The target was a WYL domain-containing protein: MALPGEVILALPAAEVLRHTREGIVEELGPDRCRVVLGSWSWPGLAAAIGRFDADIEVIGPPELASAFAHLATRYAAAGQPRAAPNP

The starting binder was a nanobody (VHH), numbered here sequentially along its chain: QLQLVESGGGLVQAGGSLRLSCTASGFAIYMGWFRQGPGKEREFVASIFPSGGSTNYADSVKGRFTISRDNAKNTLYLQMNSLKSEDTAVYYCAARNSFNRVLVGGAGGYDYWGKGTRVTVSS

Modelled complex:
Amino acid sequence: MALPGEVILALPAAEVLRHTREGIVEELGPDRCRVVLGSWSWPGLAAAIGRFDADIEVIGPPELASAFAHLATRYAAAGQPRAAPNP
Amino acid sequence: QLQLVESGGGLVQAGGSLRLSCTASGFAIYMGWFRQGPGKEREFVASIFPSGGSTNYADSVKGRFTISRDNAKNTLYLQMNSLKSEDTAVYYCAARNSFNRVLVGGAGGYDYWGKGTRVTVSS
């Protein structure tokens, strides 16, 4: 019972096909492709898509876009430097 | 073992409209319509991804046909307007319910097919 999500990635279709065993991939141009992937959870799906390290346009569903927004908050927090200790 | 059942075919005058439906027995990821006219090979008509936002059409139907889906009802639709005699065909619903890697390009990648519904466009 996998949740499907649809995105456009700023990557060649060949790159996506090389690095995944799953996904319905459509070439949109030399550096763009459409991908449909599934996962057991929306945060899990967003994380799996995020591994491609490319610009992501979420086509749908709205739950996937929300998951990306939520993960962005977590990633921003993870990237904050620690407060320097006071002497 | 996804089952697909088409309906809505019939006889219609040129210039008229018909709406085809295809009810699936479960969720399908990627769905489309194909048709086979008398003495012709089966040809692609339209396809739709699960979000409903990504659609593709054959040039011969672009601007006249609209594909859509209702995921809550597991139902695929084809609204056919401005019908021509060359649209006469048996129309088939097709689907894929697997995420196994595939590069889509036209007719490829469909695992399940309906029995078809006949559309006849008279002059």

Every structure and every statement about binding below came from computation, and none from experimental measurement.

The first candidate, S98E in the binder's CDR3 loop, came out behind the starting design in the prediction. S98 had only grazed target I24, and with glutamate in its place the binder could not be positioned reliably. A longer, charged side chain may have disturbed the loop, but so faint a contact did not explain the result. The starting design remained the template, the best design so far and the basis for the next mutation.

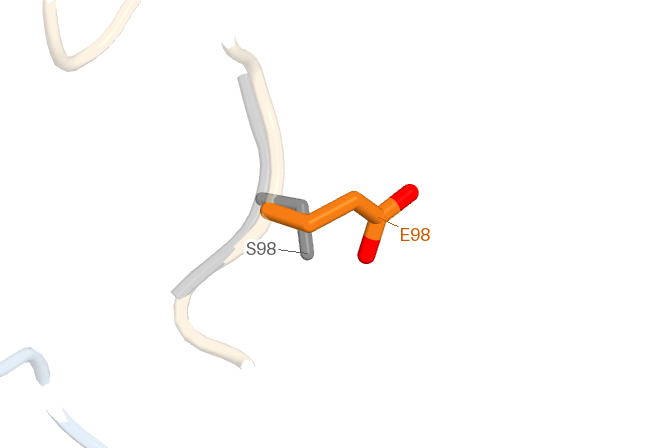
Close-up of binder mutation S98E, with the old side chain in gray and the new one in orange; target residues, blue in other close-ups, are too distant to be drawn. In every panel, a dashed line is a polar contact in that particular model; the text goes by what most predictions agree on, which may be fewer bonds.

L103D, farther along CDR3, was computed to be strongly unfavorable. L103 had rested against target L17, in a helix, and target V25, in a strand, whereas the aspartate candidate gave no dependable model of the complex. Those two target residues offered a nonpolar surface, where a carboxylate would probably have shed water without finding a polar partner in return. The mutation was discarded.

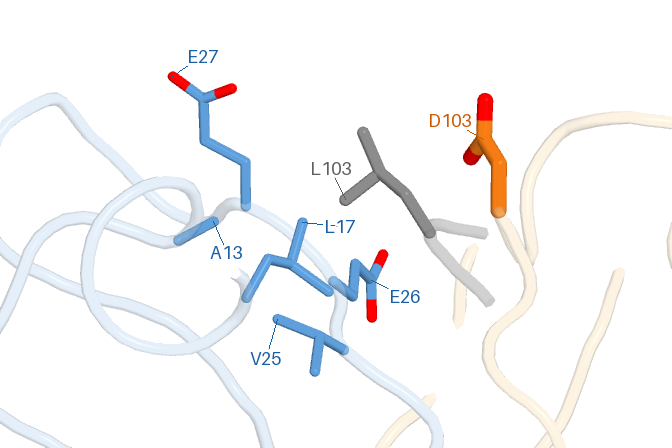
Binder mutation L103D with target A13, L17, V25, E26 and E27.

With F99T, also in CDR3, the modelled interaction became much weaker. F99 had nestled among target A2, P4, E22, V36, L37 and G38, while its backbone formed a hydrogen bond with the backbone of target G23. The threonine candidate had no well-defined placement on the target. A short, β-branched side chain presumably could not cover the broad, largely nonpolar patch spanned by the aromatic ring, and the template kept F99.

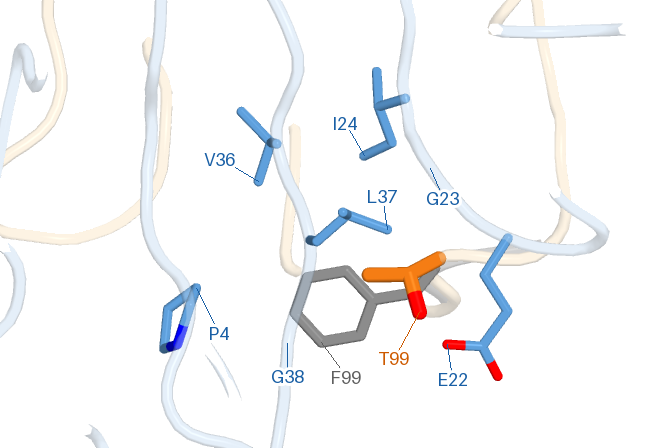
Binder mutation F99T with target P4, E22, G23, I24, V36, L37 and G38.

A candidate carrying F99N was a far poorer predicted binder than the template and was dropped. Its binding geometry was too uncertain to show whether any of the phenylalanine's contacts around target P4 and V36 survived. Asparagine lacks the β-branch of threonine, so the shared outcome pointed to what the two mutations had in common: each exchanged a large hydrophobic ring for a small polar group.

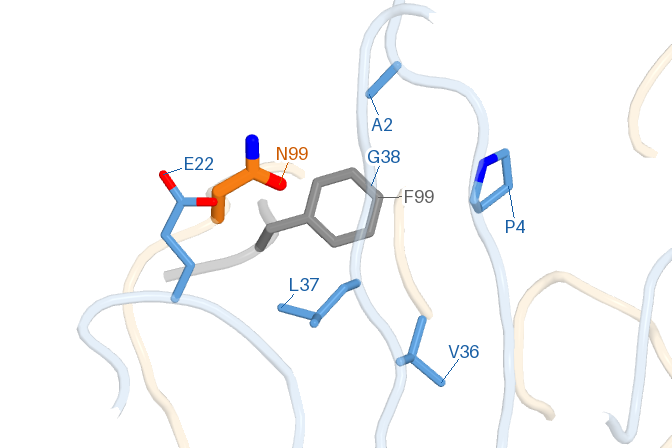
Binder mutation F99N with target A2, P4, E22, V36, L37 and G38.

The CDR3 mutation L103M was computed to be unfavorable. Whereas leucine had lain against target L17 and V25, methionine contacted target I24 and made backbone hydrogen bonds with target G23 and V25. Elsewhere, binder F27 gained a contact with target M1. The new partners of M103 were those of binder V102 in the template, which suggested that the loop had slipped by one residue along the target strand. Hydrophobicity alone therefore seemed insufficient here, and the branched shape of leucine may have helped to set the register. L103 was retained.

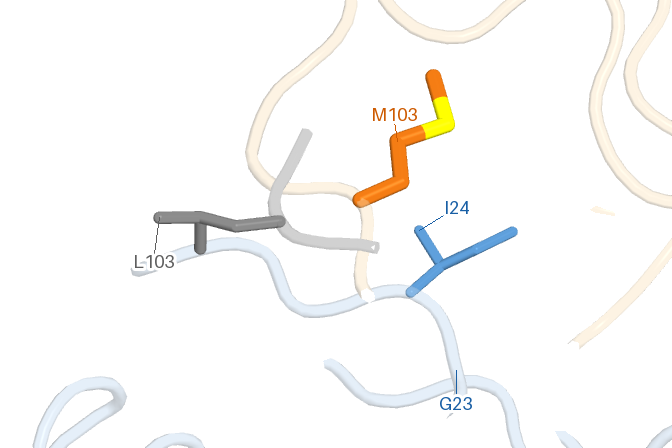
Binder mutation L103M, with the old binder laid onto the new pose, beside target G23 and I24.

At the adjacent CDR3 position, V104D came out far behind in the prediction. V104 had paired its backbone with that of target V25 and leaned against target E26, but no trustworthy arrangement emerged for the aspartate candidate. The mutation removed nonpolar surface and a residue well suited to strand pairing, and repulsion from the like-charged target E26 may have added to the cost. The template was unchanged.

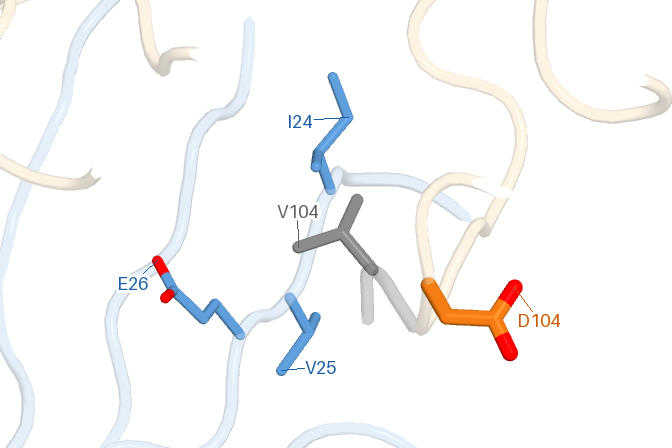
Binder mutation V104D with target I24, V25 and E26.

In CDR1, I29F produced a much poorer predicted binder. I29 had sat against target I24, a side chain also contacted by binder R96 and V102. With phenylalanine, the position of the nanobody on the target was left unresolved. Since both residues are hydrophobic, shape was the likelier cause: a rigid, larger ring may not have fitted the crowded space around target I24. Isoleucine stayed.

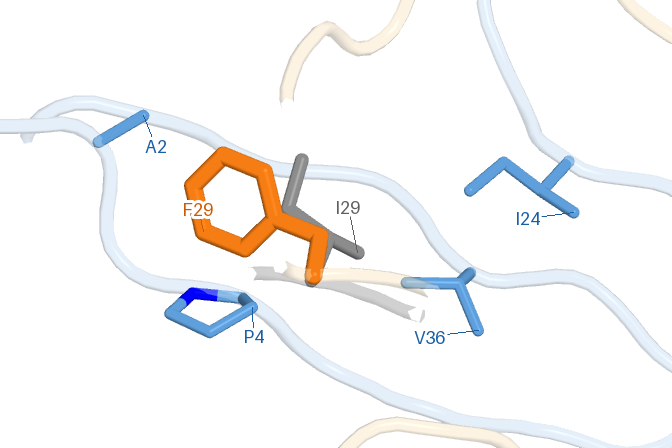
Binder mutation I29F with target A2, P4, I24 and V36.

The modelled interaction grew weaker with S54W, in CDR2. Serine had touched target R34 and formed a hydrogen bond with it. Tryptophan still touched R34, lacked the hydrogen bond and reached target I8 and I59. The additional nonpolar contacts thus brought no net benefit, perhaps because a bulky indole was awkward to accommodate in this glycine-rich turn. The mutation was not carried forward.

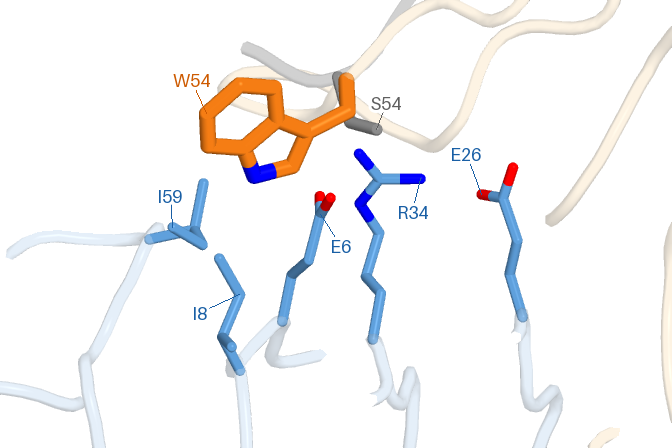
Binder mutation S54W with target E6, I8, E26, R34 and I59.

The CDR1 mutation F27L came out ahead in the prediction. F27 had made no consistent contact with the target, and leucine only brushed target P4. The smaller hydrophobic side chain may have let CDR1 settle more comfortably beside the target, although this marginal contact was too little to account for the gain. The candidate became the new template.

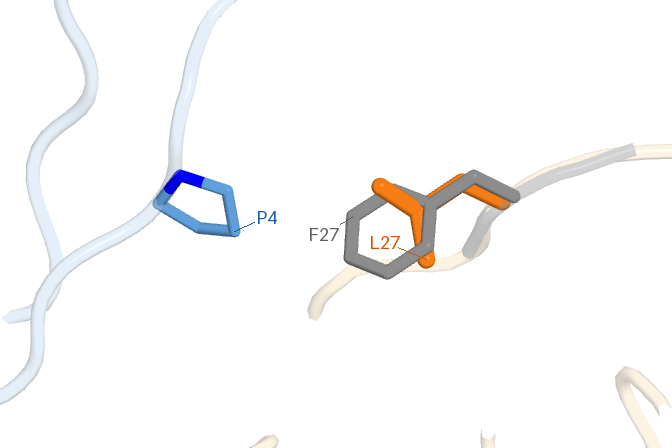
Binder mutation F27L with target P4.

On the F27L template, S54G in CDR2 was computed to be favorable. In this background serine had formed hydrogen bonds with target E6 and R34 and had lain against R34, while glycine kept just a glancing contact with R34. Those hydrogen bonds were apparently dispensable. Taken with the tryptophan result, this suggested that minimal bulk or backbone freedom in the turn mattered more than side-chain contacts. The template now carried F27L and S54G.

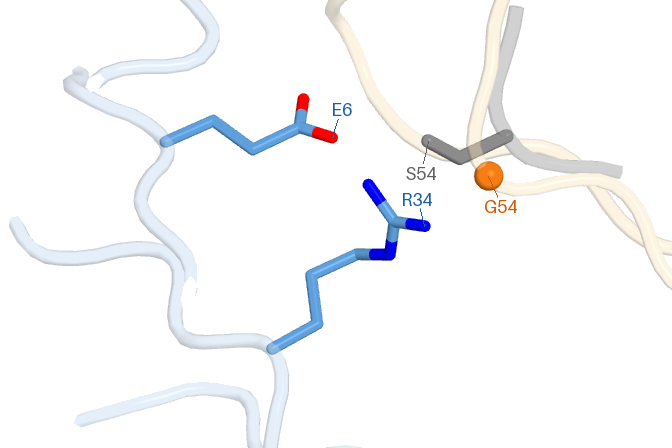
Binder mutation S54G with target E6 and R34.

The next candidate, S98A in CDR3, was a far poorer predicted binder than this template. Alanine, like serine, merely skimmed target I24, so the contacts offered no explanation. Because glutamate had also been unfavorable here, one possibility was that the serine hydroxyl helped to hold the loop in shape from within the binder. S98 was kept.

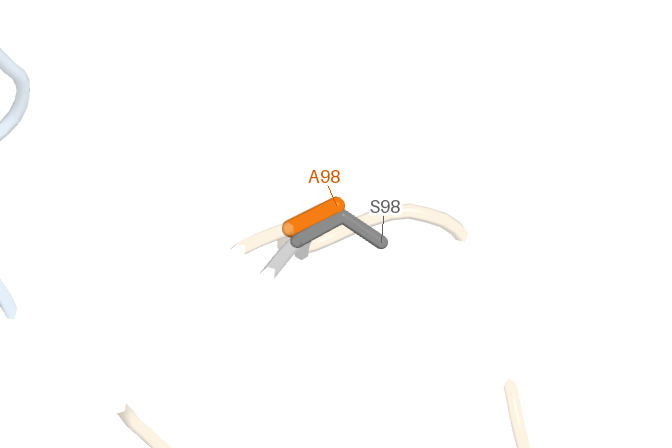
Binder mutation S98A, with no target residue near enough to be drawn.

Y30F, in CDR1, weakened the modelled interaction. Both tyrosine and phenylalanine lay against target I24, leaving the difference unexplained by contacts. The two residues differ only in the phenolic hydroxyl, which may have suited a partly exposed position or supported neighboring binder residues. The template retained tyrosine.

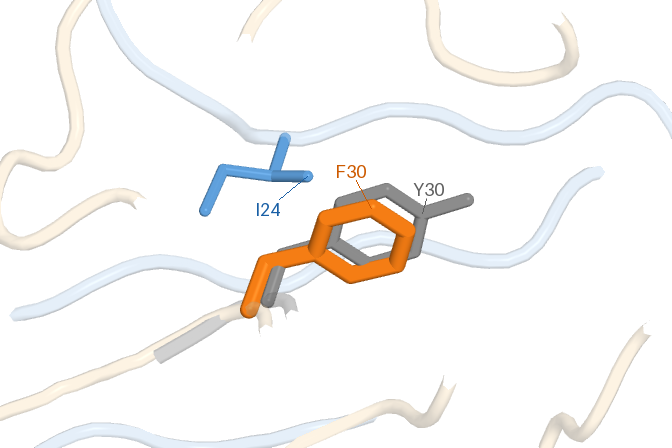
Binder mutation Y30F with target I24.

In CDR2, P50T was computed to be highly unfavorable. Proline had pressed against target V36, whereas threonine made no lasting contact with the target, and the neighboring binder S51 lost its backbone hydrogen bond to target E6. The proline ring probably served two purposes, supplying a small nonpolar surface and restraining the backbone so that the next residue faced its partner. The candidate was set aside.

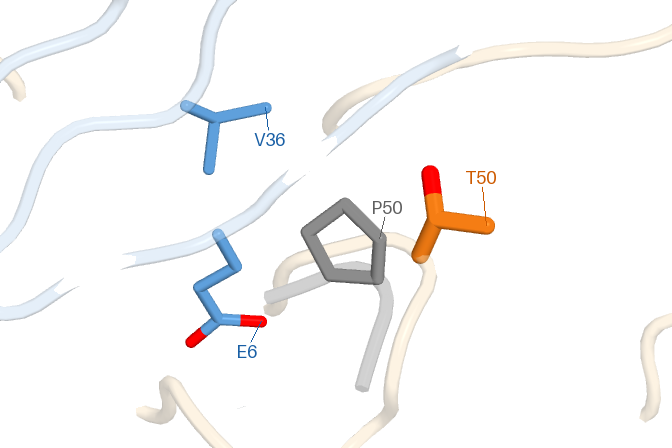
Binder mutation P50T with target E6 and V36.

The prediction placed the CDR3 candidate V104A far behind the template. Alanine preserved the backbone pairing with target V25 and the contact with target E26, but not the contact that valine made with target I24 in this template. Binder L103 also lost its packing against target V25. Since uncharged alanine and charged aspartate were both costly, the nonpolar, β-branched side chain of valine appeared to matter in itself, possibly by keeping this segment extended and its neighbor seated. V104 remained.

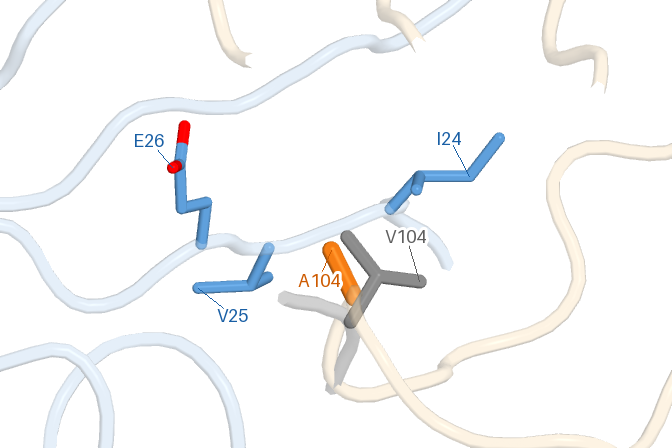
Binder mutation V104A with target I24, V25 and E26.

N100S, between binder F99 and R101 in CDR3, gave a better predicted binder. Asparagine and serine each made only light contact with target R21, E22 and G23, so no new interaction accounted for the gain. The smaller side chain may have fitted the bend of the loop more easily. N100S joined F27L and S54G in the template.

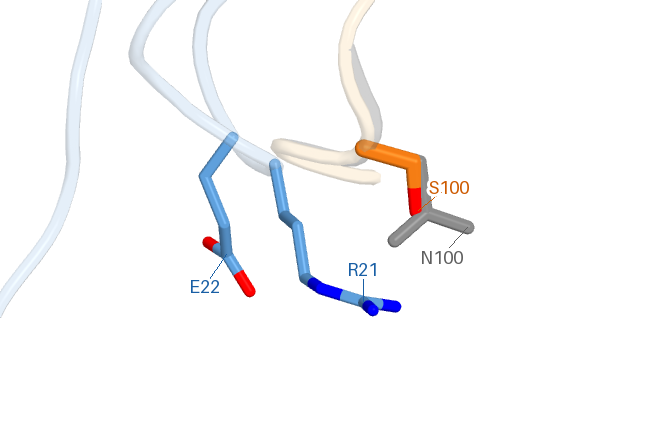
Binder mutation N100S with target R21 and E22.

When F99N was introduced into this updated template, the modelled interaction became far weaker. F99 had still been seated among target A2, P4, V36, L37 and G38, with its backbone bonded to target G23, and the asparagine candidate again could not be placed with any certainty. The accumulated mutations had evidently not relieved the dependence on this ring, and F99 was retained.

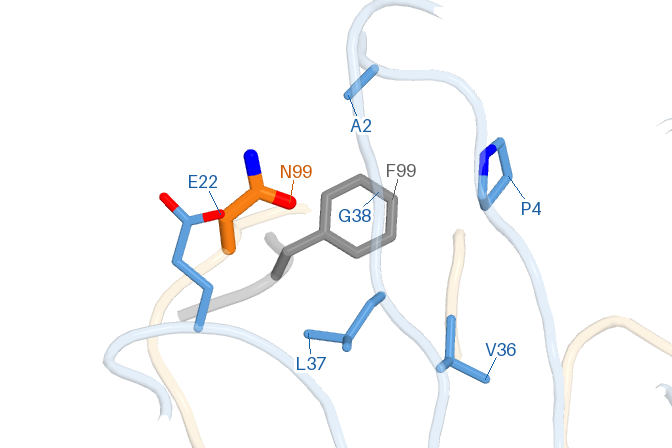
Binder mutation F99N in the updated template, with target A2, P4, E22, V36, L37 and G38.

The best design overall carried F27L, S54G and N100S. It was a far better predicted binder than the starting nanobody, and its interface was modelled with confidence.

Its sequence was: QLQLVESGGGLVQAGGSLRLSCTASGLAIYMGWFRQGPGKEREFVASIFPSGGGTNYADSVKGRFTISRDNAKNTLYLQMNSLKSEDTAVYYCAARNSFSRVLVGGAGGYDYWGKGTRVTVSS

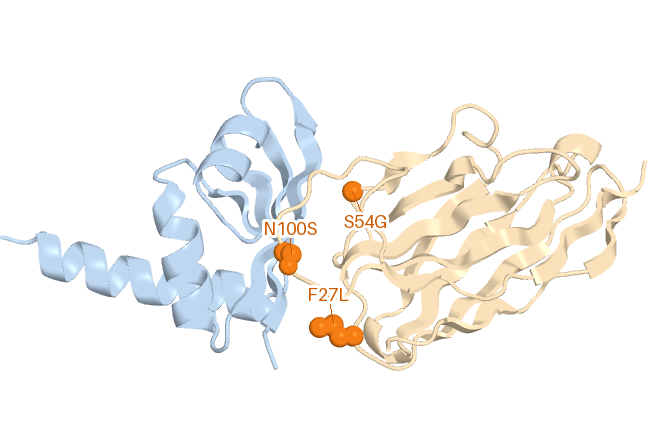
The whole final complex, with the target in pale blue, the binder in pale orange and the side chains that differ from the start as orange spheres.

Taken together, the predictions favored a binder whose CDR3 paired with the target backbone and was anchored on either side by well-fitting hydrophobic side chains. Binder V102 formed backbone hydrogen bonds with target G23 and V25, and binder V104 did so with target V25. Binder R101 bonded to the backbone of target L17, T20 and R21. Among the residues compared, the preferred ones were an aromatic phenylalanine at 99 for the patch around target P4 and V36, leucine at 103 for target L17 and V25, and valine at 104 for target I24 and E26.

The favored interface also surrounded target I24 with binder I29, Y30, R96 and V102, with isoleucine and tyrosine each preferred to phenylalanine. In CDR2, binder F49 and the rigid P50 covered target V36, while the polar S51 and N56 formed hydrogen bonds with target E6 and E26, respectively. Binder F49, S51, N56, R96, R101 and V102 were never varied, so their roles rested on modelled contacts alone.

The predictions disfavored acidic or small polar residues at the hydrophobic anchors, methionine at 103, alanine at 104, extra bulk at 29 or 54, and the replacements tried for P50 and S98. They favored leaving that core intact and using smaller side chains at three positions on its rim: leucine at 27, glycine at 54 and serine at 100.